# Substitutions in a minibinder for a CheX-like protein

The target is the chemotaxis phosphatase CheX-like domain-containing protein from a Deltaproteobacteria bacterium.

Target sequence: MKEILVRKLKEVTSEVLETMFYLVPEDLEGGSPGGEGEYVVEIPIEGGGTKAAIYLSFSSNLAEQMATNFLAEGEVSQPMIIDVLKEAANMMGGNLVSALDKKGEWKLGQPQVYQGVEAYGMVIGLEPVCEFDVDGEILRIYAAGRRGG

Starting binder sequence: PGPTLDYLREGKHPLGRPPNLERLFEVIEEKIAEYRALVASGASDREIRRALYKVERLSDVYEYFKNQ

Computed backbone of the complex, before any changes:
Amino acid sequence: MKEILVRKLKEVTSEVLETMFYLVPEDLEGGSPGGEGEYVVEIPIEGGGTKAAIYLSFSSNLAEQMATNFLAEGEVSQPMIIDVLKEAANMMGGNLVSALDKKGEWKLGQPQVYQGVEAYGMVIGLEPVCEFDVDGEILRIYAAGRRGG
Amino acid sequence: PGPTLDYLREGKHPLGRPPNLERLFEVIEEKIAEYRALVASGASDREIRRALYKVERLSDVYEYFKNQ
């Protein structure tokens, strides 16, 4: 069951990054040493009496590149980056639920973006369920019980 | 098809915002340059194939959107 979740999560993440952000992620099979991401996006997923979430950790450079490509702007502000990360989370979360929730019992909550020290706090103590190299930047993804609520 | 892009209702597209083919083309050109640099520097076959894969994936995305 968790293997199916991780496989679908990898698929939806890659598809969204490729089609909407023009970035080709590469799976890091052995894990990656390195610092925490500057941004963490929480995607709440609720269903069957369970409150869970997906967390995506983005480096500052990766988040900026995503916003630049998505908005086609030469310069992007921090609010624009935050909005783009929320949009990415909506697309990934929507694709994930569509792939896994055959009975329509799961609901996505509104994505929340945490930055800096708060972002670290959201993923502290978790093991990533998958990691990607995105043009030299690390994207980490976690699945856990909801922490932001 | 699922609820994947339904929350992008202001755009009313299954895929969200319309693609920016000009920006995508620029990114493809950057990946081609990276691929060529790796070949010229004598990088490993694995590195060269990874760079070429990125060019191919983005080119496929470009053709998909161009044909919409």

All structures and effects described here come from computer prediction, and no binding has been measured.

## p.Arg17Leu

What happens when a loop arginine in the binder becomes leucine?

Result: The modelled interface is about as good as before. Arg17 lies against target Phe70, whereas Leu17 finds no lasting partner and the binder shifts. That contact appears dispensable, and the starting design stays.

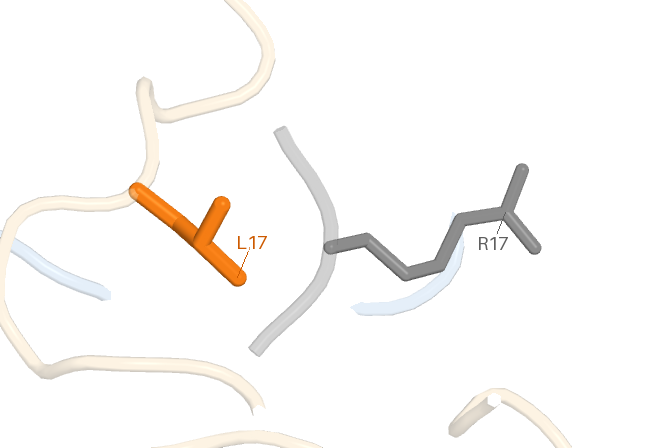
p.Arg17Leu, with the old binder overlaid on the new pose, the old side chain gray, the new one orange and no target residue (otherwise blue) near enough to draw. The close-ups each come from a single predicted structure, whose polar contacts are dashed; the text goes by what most predictions agree on, which may be fewer bonds.

## p.Asn20Tyr, p.Arg23Asp and p.Leu58Phe

How does the binder respond to new aromatic rings and a charge reversal?

Result: The modelled interface deteriorates sharply, leaving no reliable pose. All three original residues engage target Tyr22: Asn20 through a backbone hydrogen bond from a loop, Arg23 and Leu58 through packing from helices 2 and 3. Arg23 also hydrogen-bonds to target Asn69. Together the substitutions may disrupt the fit around the tyrosine.

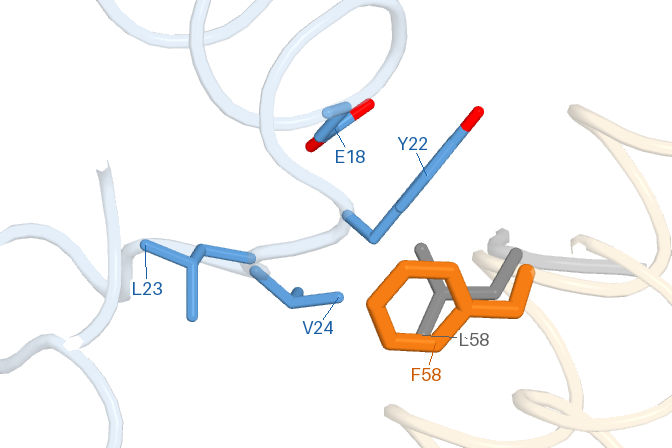
p.Leu58Phe with target Glu18, Tyr22, Leu23 and Val24.

## p.Pro19Arg, p.Lys54Phe and p.Arg57Tyr

What if a loop proline becomes arginine and two basic residues in helix 3 turn aromatic?

Result: The modelled interface deteriorates badly, and the binder cannot be placed with confidence. Pro19 only grazes target Tyr22, but Lys54 forms salt bridges with target Glu26 and Asp135, and Arg57 with Glu18. Uncharged rings cannot replace these pairings, which may contribute.

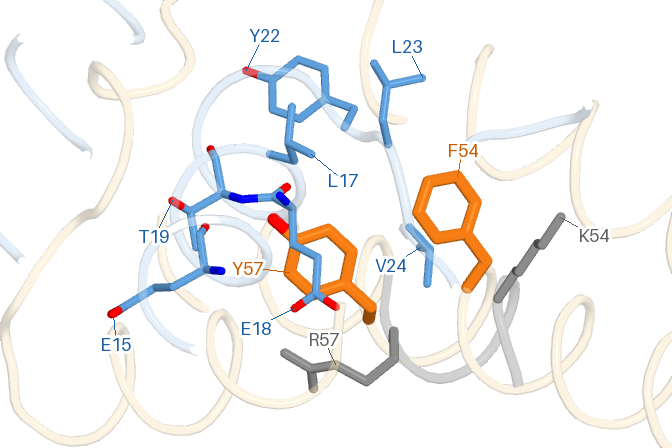
p.Lys54Phe and p.Arg57Tyr overlaid on the earlier pose, with target residues including Glu18, Tyr22 and Val24.

## p.Leu24Asp, p.Val27Tyr and p.Leu58Ile

What follows from changing three aliphatic residues in helices 2 and 3?

Result: A large deterioration of the modelled interface follows, with no trustworthy pose. Binder Leu24, Val27 and Leu58 all pack against target Tyr22. A charge, a bulky ring and altered branching could each disturb this hydrophobic cluster, but their effects cannot be separated.

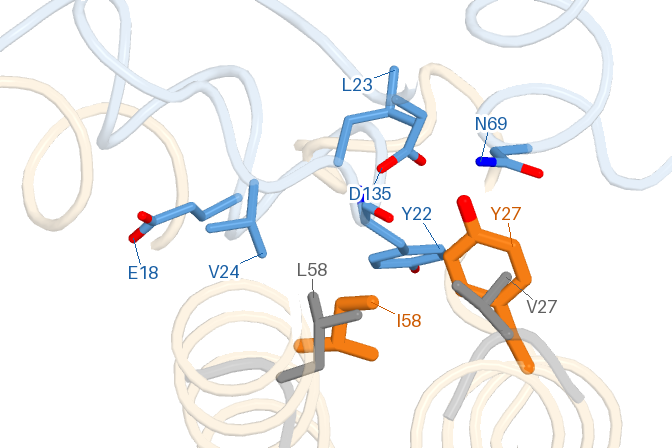
p.Leu58Ile and p.Val27Tyr overlaid on the earlier pose, with target residues including Tyr22, Val24 and Asn69.

## p.Leu58Phe

What does phenylalanine at binder position 58 do alone?

Result: The modelled interface holds about level, so the starting design stays. Phe58 keeps leucine's contacts with target Tyr22 and Val24 and adds Glu18 and Leu23. The pose shifts, creating contacts elsewhere but breaking the backbone hydrogen bond from binder Asn20 to target Tyr22. The earlier collapse with Phe58 therefore seems to involve p.Asn20Tyr, p.Arg23Asp or both.

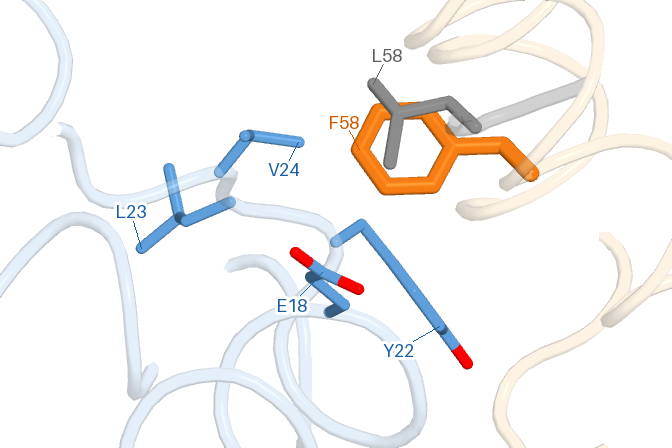
p.Leu58Phe beside target Glu18, Tyr22, Leu23 and Val24.

## p.Tyr7Pro, p.Leu58Tyr and p.Val61Ile

How does a variant with proline in helix 1 and larger side chains in helix 3 fare?

Result: The modelled interface deteriorates severely, and no dependable pose emerges. Originally, Tyr7 brushes target Met91 and Asn95, Leu58 meets Tyr22 and Val24, and Val61 rests on Thr19. Proline may distort the helix, or the larger residues may crowd the interface.

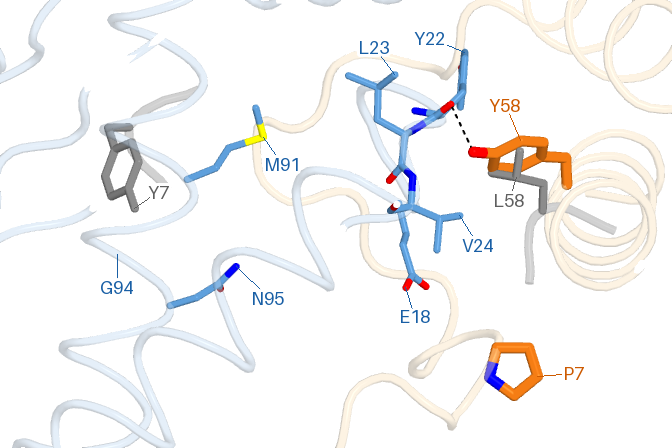
p.Leu58Tyr and p.Tyr7Pro with target residues including Tyr22, Val24, Met91 and Asn95.

## p.Leu24Lys, p.Lys54Arg, p.Arg57Tyr and p.Phe65Leu

What comes of rearranging the positive charges on helices 2 and 3 while shrinking Phe65?

Result: Here the modelled interface deteriorates greatly, and the binder's position becomes uncertain. Lys24 puts a charge where leucine packs against target Tyr22, and Tyr57 cannot form a salt bridge with target Glu18. Either could matter. Arg54 preserves its charge and Phe65 has only marginal contact with target Thr19, but neither substitution is tested alone.

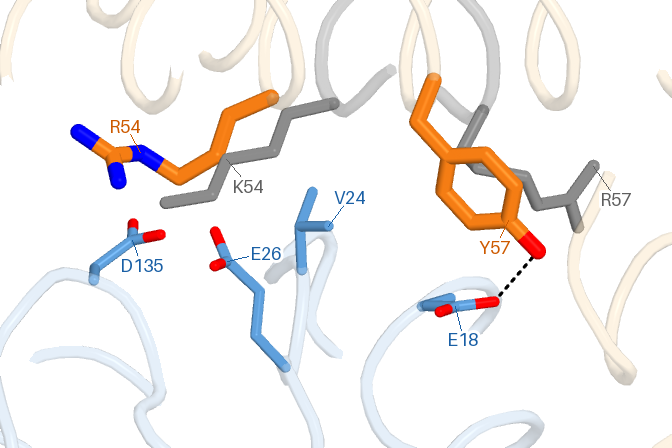
p.Lys54Arg and p.Arg57Tyr with target Glu18, Val24, Glu26 and Asp135.

## p.Pro3Tyr, p.Tyr7Ser, p.Gly16Ile and p.Leu58Ala

What if two loop residues grow while two helical residues shrink?

Result: The modelled interface deteriorates. In a shifted pose, Tyr3 skims the target helix around Glu15 and Ile16 reaches target Met91, while Ser7 has no stable contact. Ala58 loses leucine's packing against target Tyr22 and Val24, a gap that the new contacts may not offset.

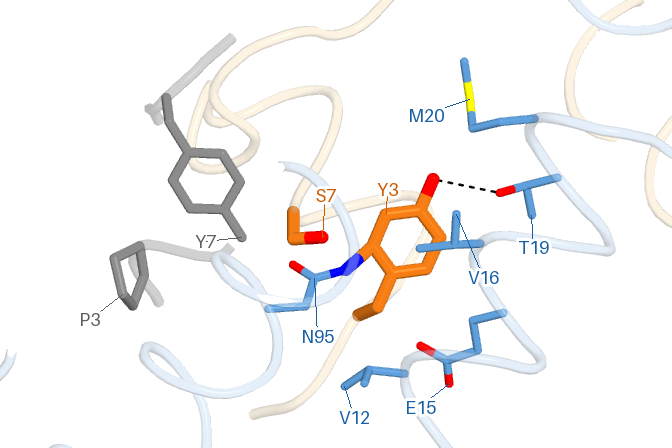
p.Pro3Tyr and p.Tyr7Ser, with the old binder overlaid on the new pose and target residues including Glu15, Val16, Thr19 and Asn95.

## p.Leu38Ala

Does shortening this leucine in helix 2 matter?

Result: The modelled interface neither improves nor deteriorates appreciably, although the pose moves. Neither Leu38 nor Ala38 holds a contact with the target. The starting design remains the best design so far.

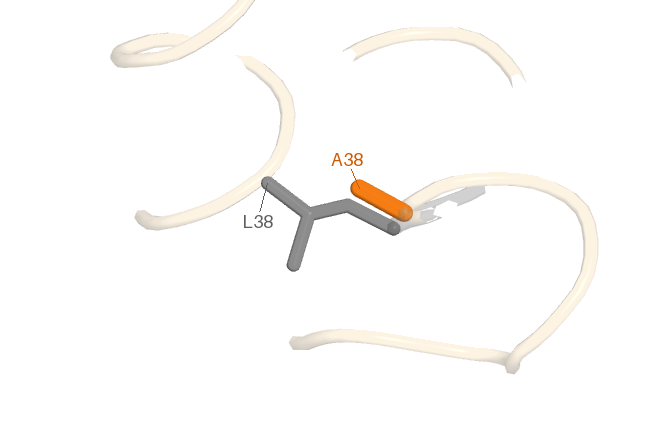
p.Leu38Ala, with no target residue close enough to draw.

## p.Arg23Val

What does a small hydrophobic residue do at this position in helix 2?

Result: The modelled interface improves, making this variant the best design so far. Val23 gives up arginine's hydrogen bond to target Asn69, but still packs against Tyr22 and Asn69 and adds Ala72. A compact, nonpolar side chain may suit this uncharged patch better than a long, charged one.

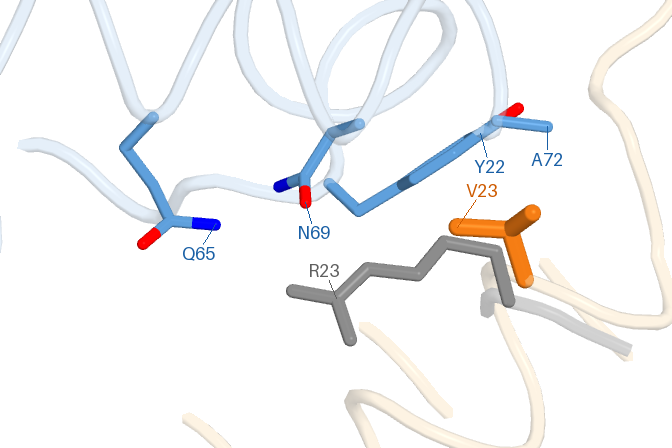
p.Arg23Val with target Tyr22, Gln65, Asn69 and Ala72.

## p.Gly16Ser

What happens when a loop glycine in the Val23 design becomes serine?

Result: The modelled interface is essentially unchanged. Neither residue makes steady contact with the target, so the added hydroxyl has no partner there. The substitution is not kept.

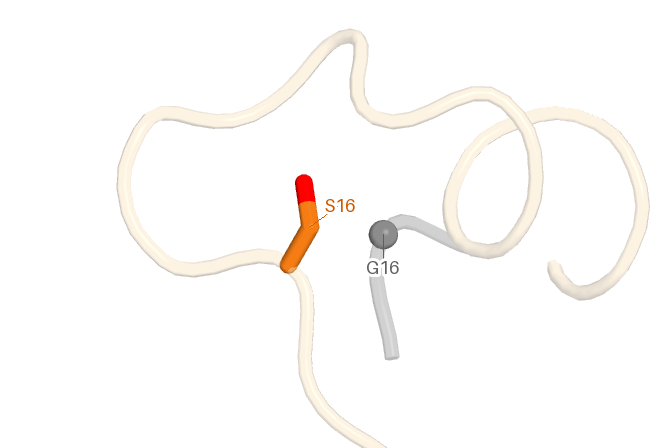
p.Gly16Ser, with no target residue within drawing range.

## p.His13Phe, p.Tyr53Lys, p.Lys54Ile and p.Leu58Met

How does the design take a loop substitution combined with three in helix 3?

Result: The modelled interface deteriorates markedly. Phe13 loses histidine's faint contact with target Asn95, and Lys53 loses tyrosine's packing on target Val24. Ile54 still touches Val24 but forfeits the salt bridge to Asp135, while Met58 adds contact with target Glu18. The losses may outweigh the gains, which include a salt bridge from binder Arg46 to target Glu26.

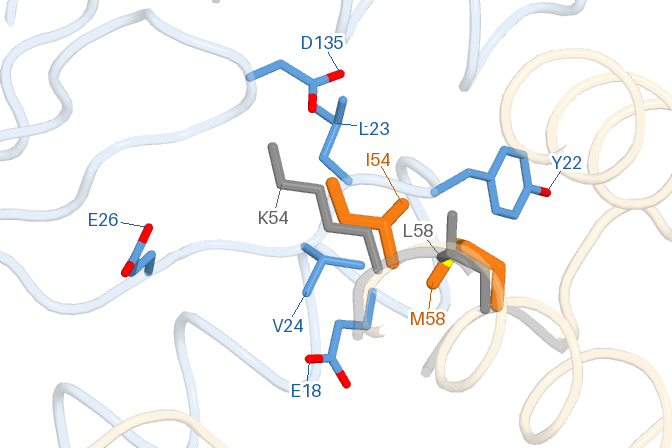
p.Leu58Met and p.Lys54Ile with target residues including Glu18, Tyr22, Val24 and Asp135.

## p.Leu58Met

What is the effect of methionine at position 58 by itself?

Result: The modelled interface deteriorates, though less than in the combined variant. Met58 retains target Tyr22 and Val24 and adds Glu18. Binder Lys54 gains a salt bridge to target Glu26, while binder Arg17 leaves Phe70. These contacts do not readily explain the decline. Since phenylalanine is tolerated, methionine's flexibility is a likelier cause than its size.

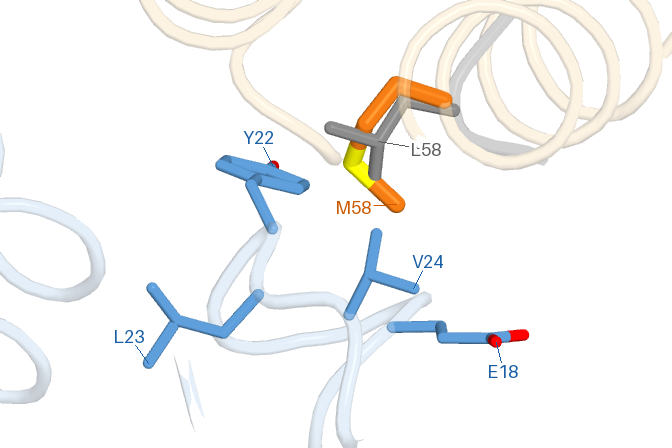
p.Leu58Met with target Glu18, Tyr22, Leu23 and Val24.

## p.Leu15Asn, p.Pro18Val, p.Leu24Met and p.Lys54Trp

What if the loop after helix 1 changes along with helices 2 and 3?

Result: The modelled interface deteriorates steeply, with no convincing pose. Leu15 and Pro18 only graze target Asn95 and Met20, respectively. Met24 alters a residue that packs against target Tyr22, and Trp54 removes the charge that pairs with Asp135. The helical substitutions are plausible causes, though neither is isolated.

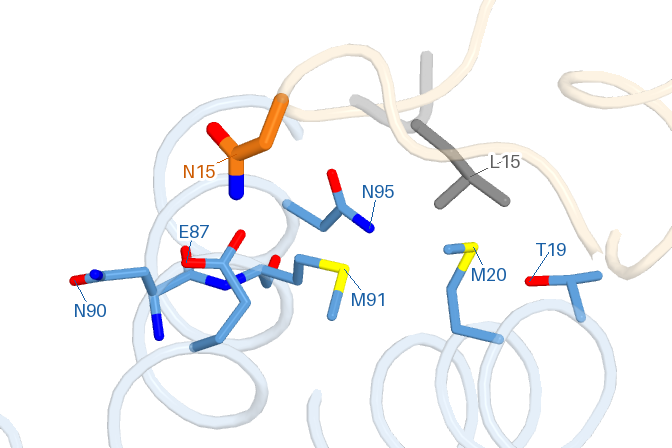
p.Leu15Asn overlaid on the earlier pose, with target residues including Met20, Glu87, Met91 and Asn95.

## p.Tyr7His, p.Pro14Lys and p.Ile32Thr

How do more polar residues in helix 1, the following loop and helix 2 behave?

Result: The modelled interface improves, and all three are carried forward in the best design so far. His7 touches target Lys8, Glu11 and Glu15 lightly, where Tyr7 packs against Glu15. Lys14 makes a backbone hydrogen bond to target Asn95, which proline barely reaches, and position 32 remains out of contact. Binder Leu8 and His13 also engage target Glu15. Replacing proline frees a backbone NH and relaxes the loop, which may help, but the credit belongs to the set.

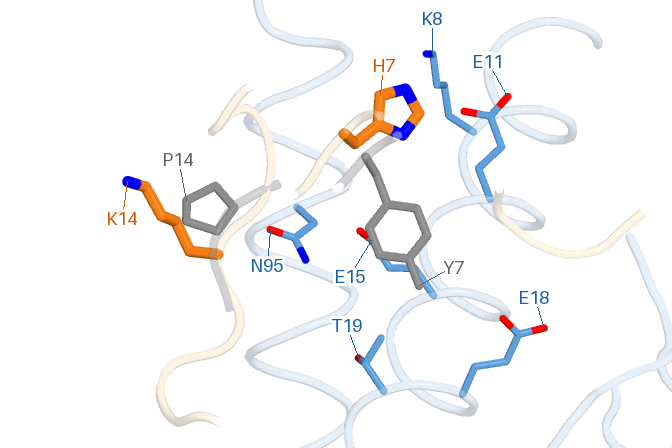
p.Tyr7His and p.Pro14Lys with target residues including Lys8, Glu11, Glu15 and Asn95.

## p.His13Leu

What happens when this loop histidine becomes leucine?

Result: Again the modelled interface improves, and Leu13 joins the best design so far. It keeps the packing against target Glu15 but loses histidine's hydrogen bond to it and the contact with Asn95. Binder His7 now packs against and hydrogen-bonds to Glu15, while binder Leu8 and Phe65 lose contacts. Leucine may cover the glutamate's nonpolar stem while His7 satisfies its charged tip.

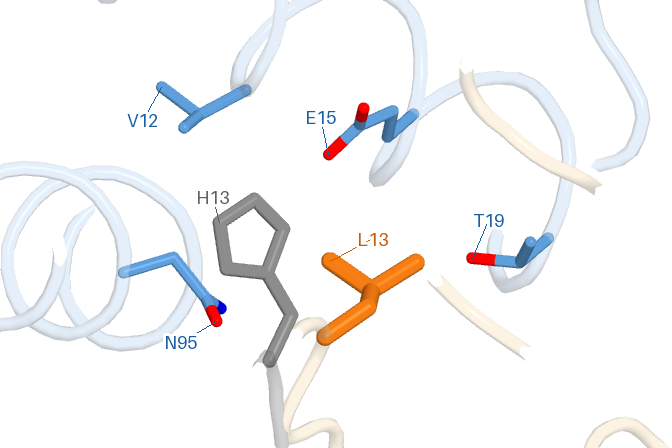
p.His13Leu with target Val12, Glu15, Thr19 and Asn95.

## p.Gly16Ser, p.Glu30Gln, p.Tyr53His and p.Arg57Val

What does Ser16 do alongside a neutralized glutamate in helix 2 and smaller residues in helix 3?

Result: The modelled interface improves, and all four substitutions are kept. Ser16 now hydrogen-bonds to target Glu87, while position 30 stays out of contact. His53 touches target Val24 more lightly than tyrosine does. Val57 replaces the salt bridge to target Glu18 with packing and retains Val24, so that bridge appears unnecessary here.

Binder Thr4 loses its contacts, the backbones of Asp6 and His7 bond to target Glu15, and the His7 side chain switches to Glu11. No single substitution can be credited, especially as Ser16 alone makes little difference in an earlier design.

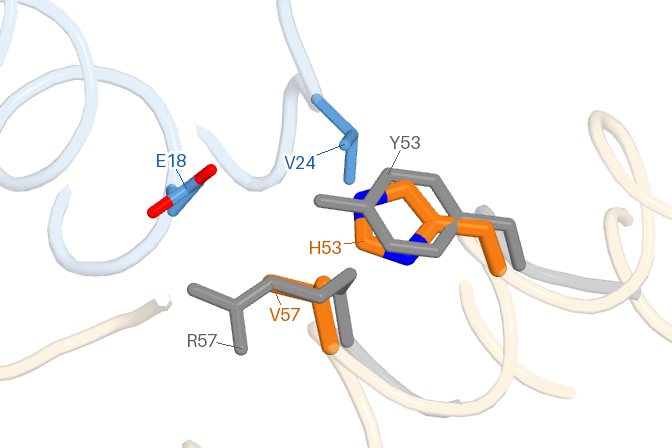
p.Arg57Val and p.Tyr53His with target Glu18 and Val24.

## The overall best design

This last variant is the overall best. Its modelled interface is confidently predicted and greatly improves on the start. It carries p.Tyr7His, p.His13Leu, p.Pro14Lys, p.Gly16Ser, p.Arg23Val, p.Glu30Gln, p.Ile32Thr, p.Tyr53His and p.Arg57Val.

Final binder sequence: PGPTLDHLREGKLKLSRPPNLEVLFEVIEQKTAEYRALVASGASDREIRRALHKVEVLSDVYEYFKNQ

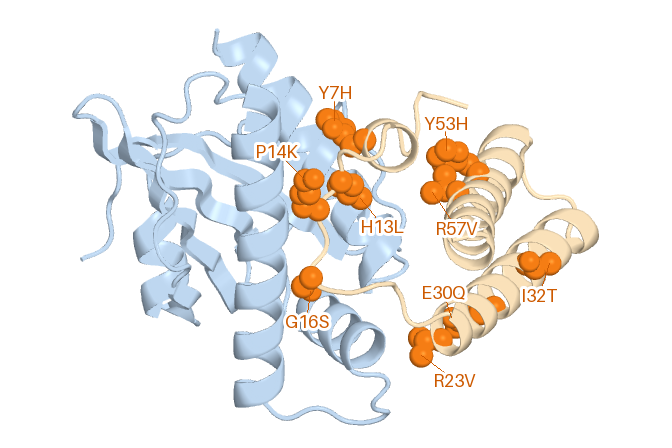
The final complex, with the target pale blue, the binder pale orange and side chains that differ from the start as orange spheres.

## What does this target want from a binder?

The predictions favor hydrophobic packing around the target loop bearing Tyr22 and Val24. Binder Pro19, Val23, Leu24, Val27 and Leu58 surround Tyr22, with a backbone hydrogen bond from Asn20. Val57 and Leu58 cover target Val24, and Val61 meets Thr19. Position 23 does better with valine than arginine, and position 58 accepts leucine or phenylalanine.

Nearby, the favored design keeps positive charges, with binder Lys31 and Lys54 facing target Asp135 and Arg50 facing Glu26 and Asp133. Along the target's helices it mixes packing with hydrogen bonds. The backbone of binder residues 6 to 8 and the Leu13 side chain engage target Glu15, His7 bonds to Glu11, the Lys14 backbone to Asn95 and Ser16 to Glu87. Binder Leu15 packs against target Met20 and Met91.

The predictions disfavor methionine at binder position 58, despite its extra contact. They also suggest avoiding charge at position 24, loss of charge at 54 and alanine at 58, although these warnings come only from variants with several substitutions.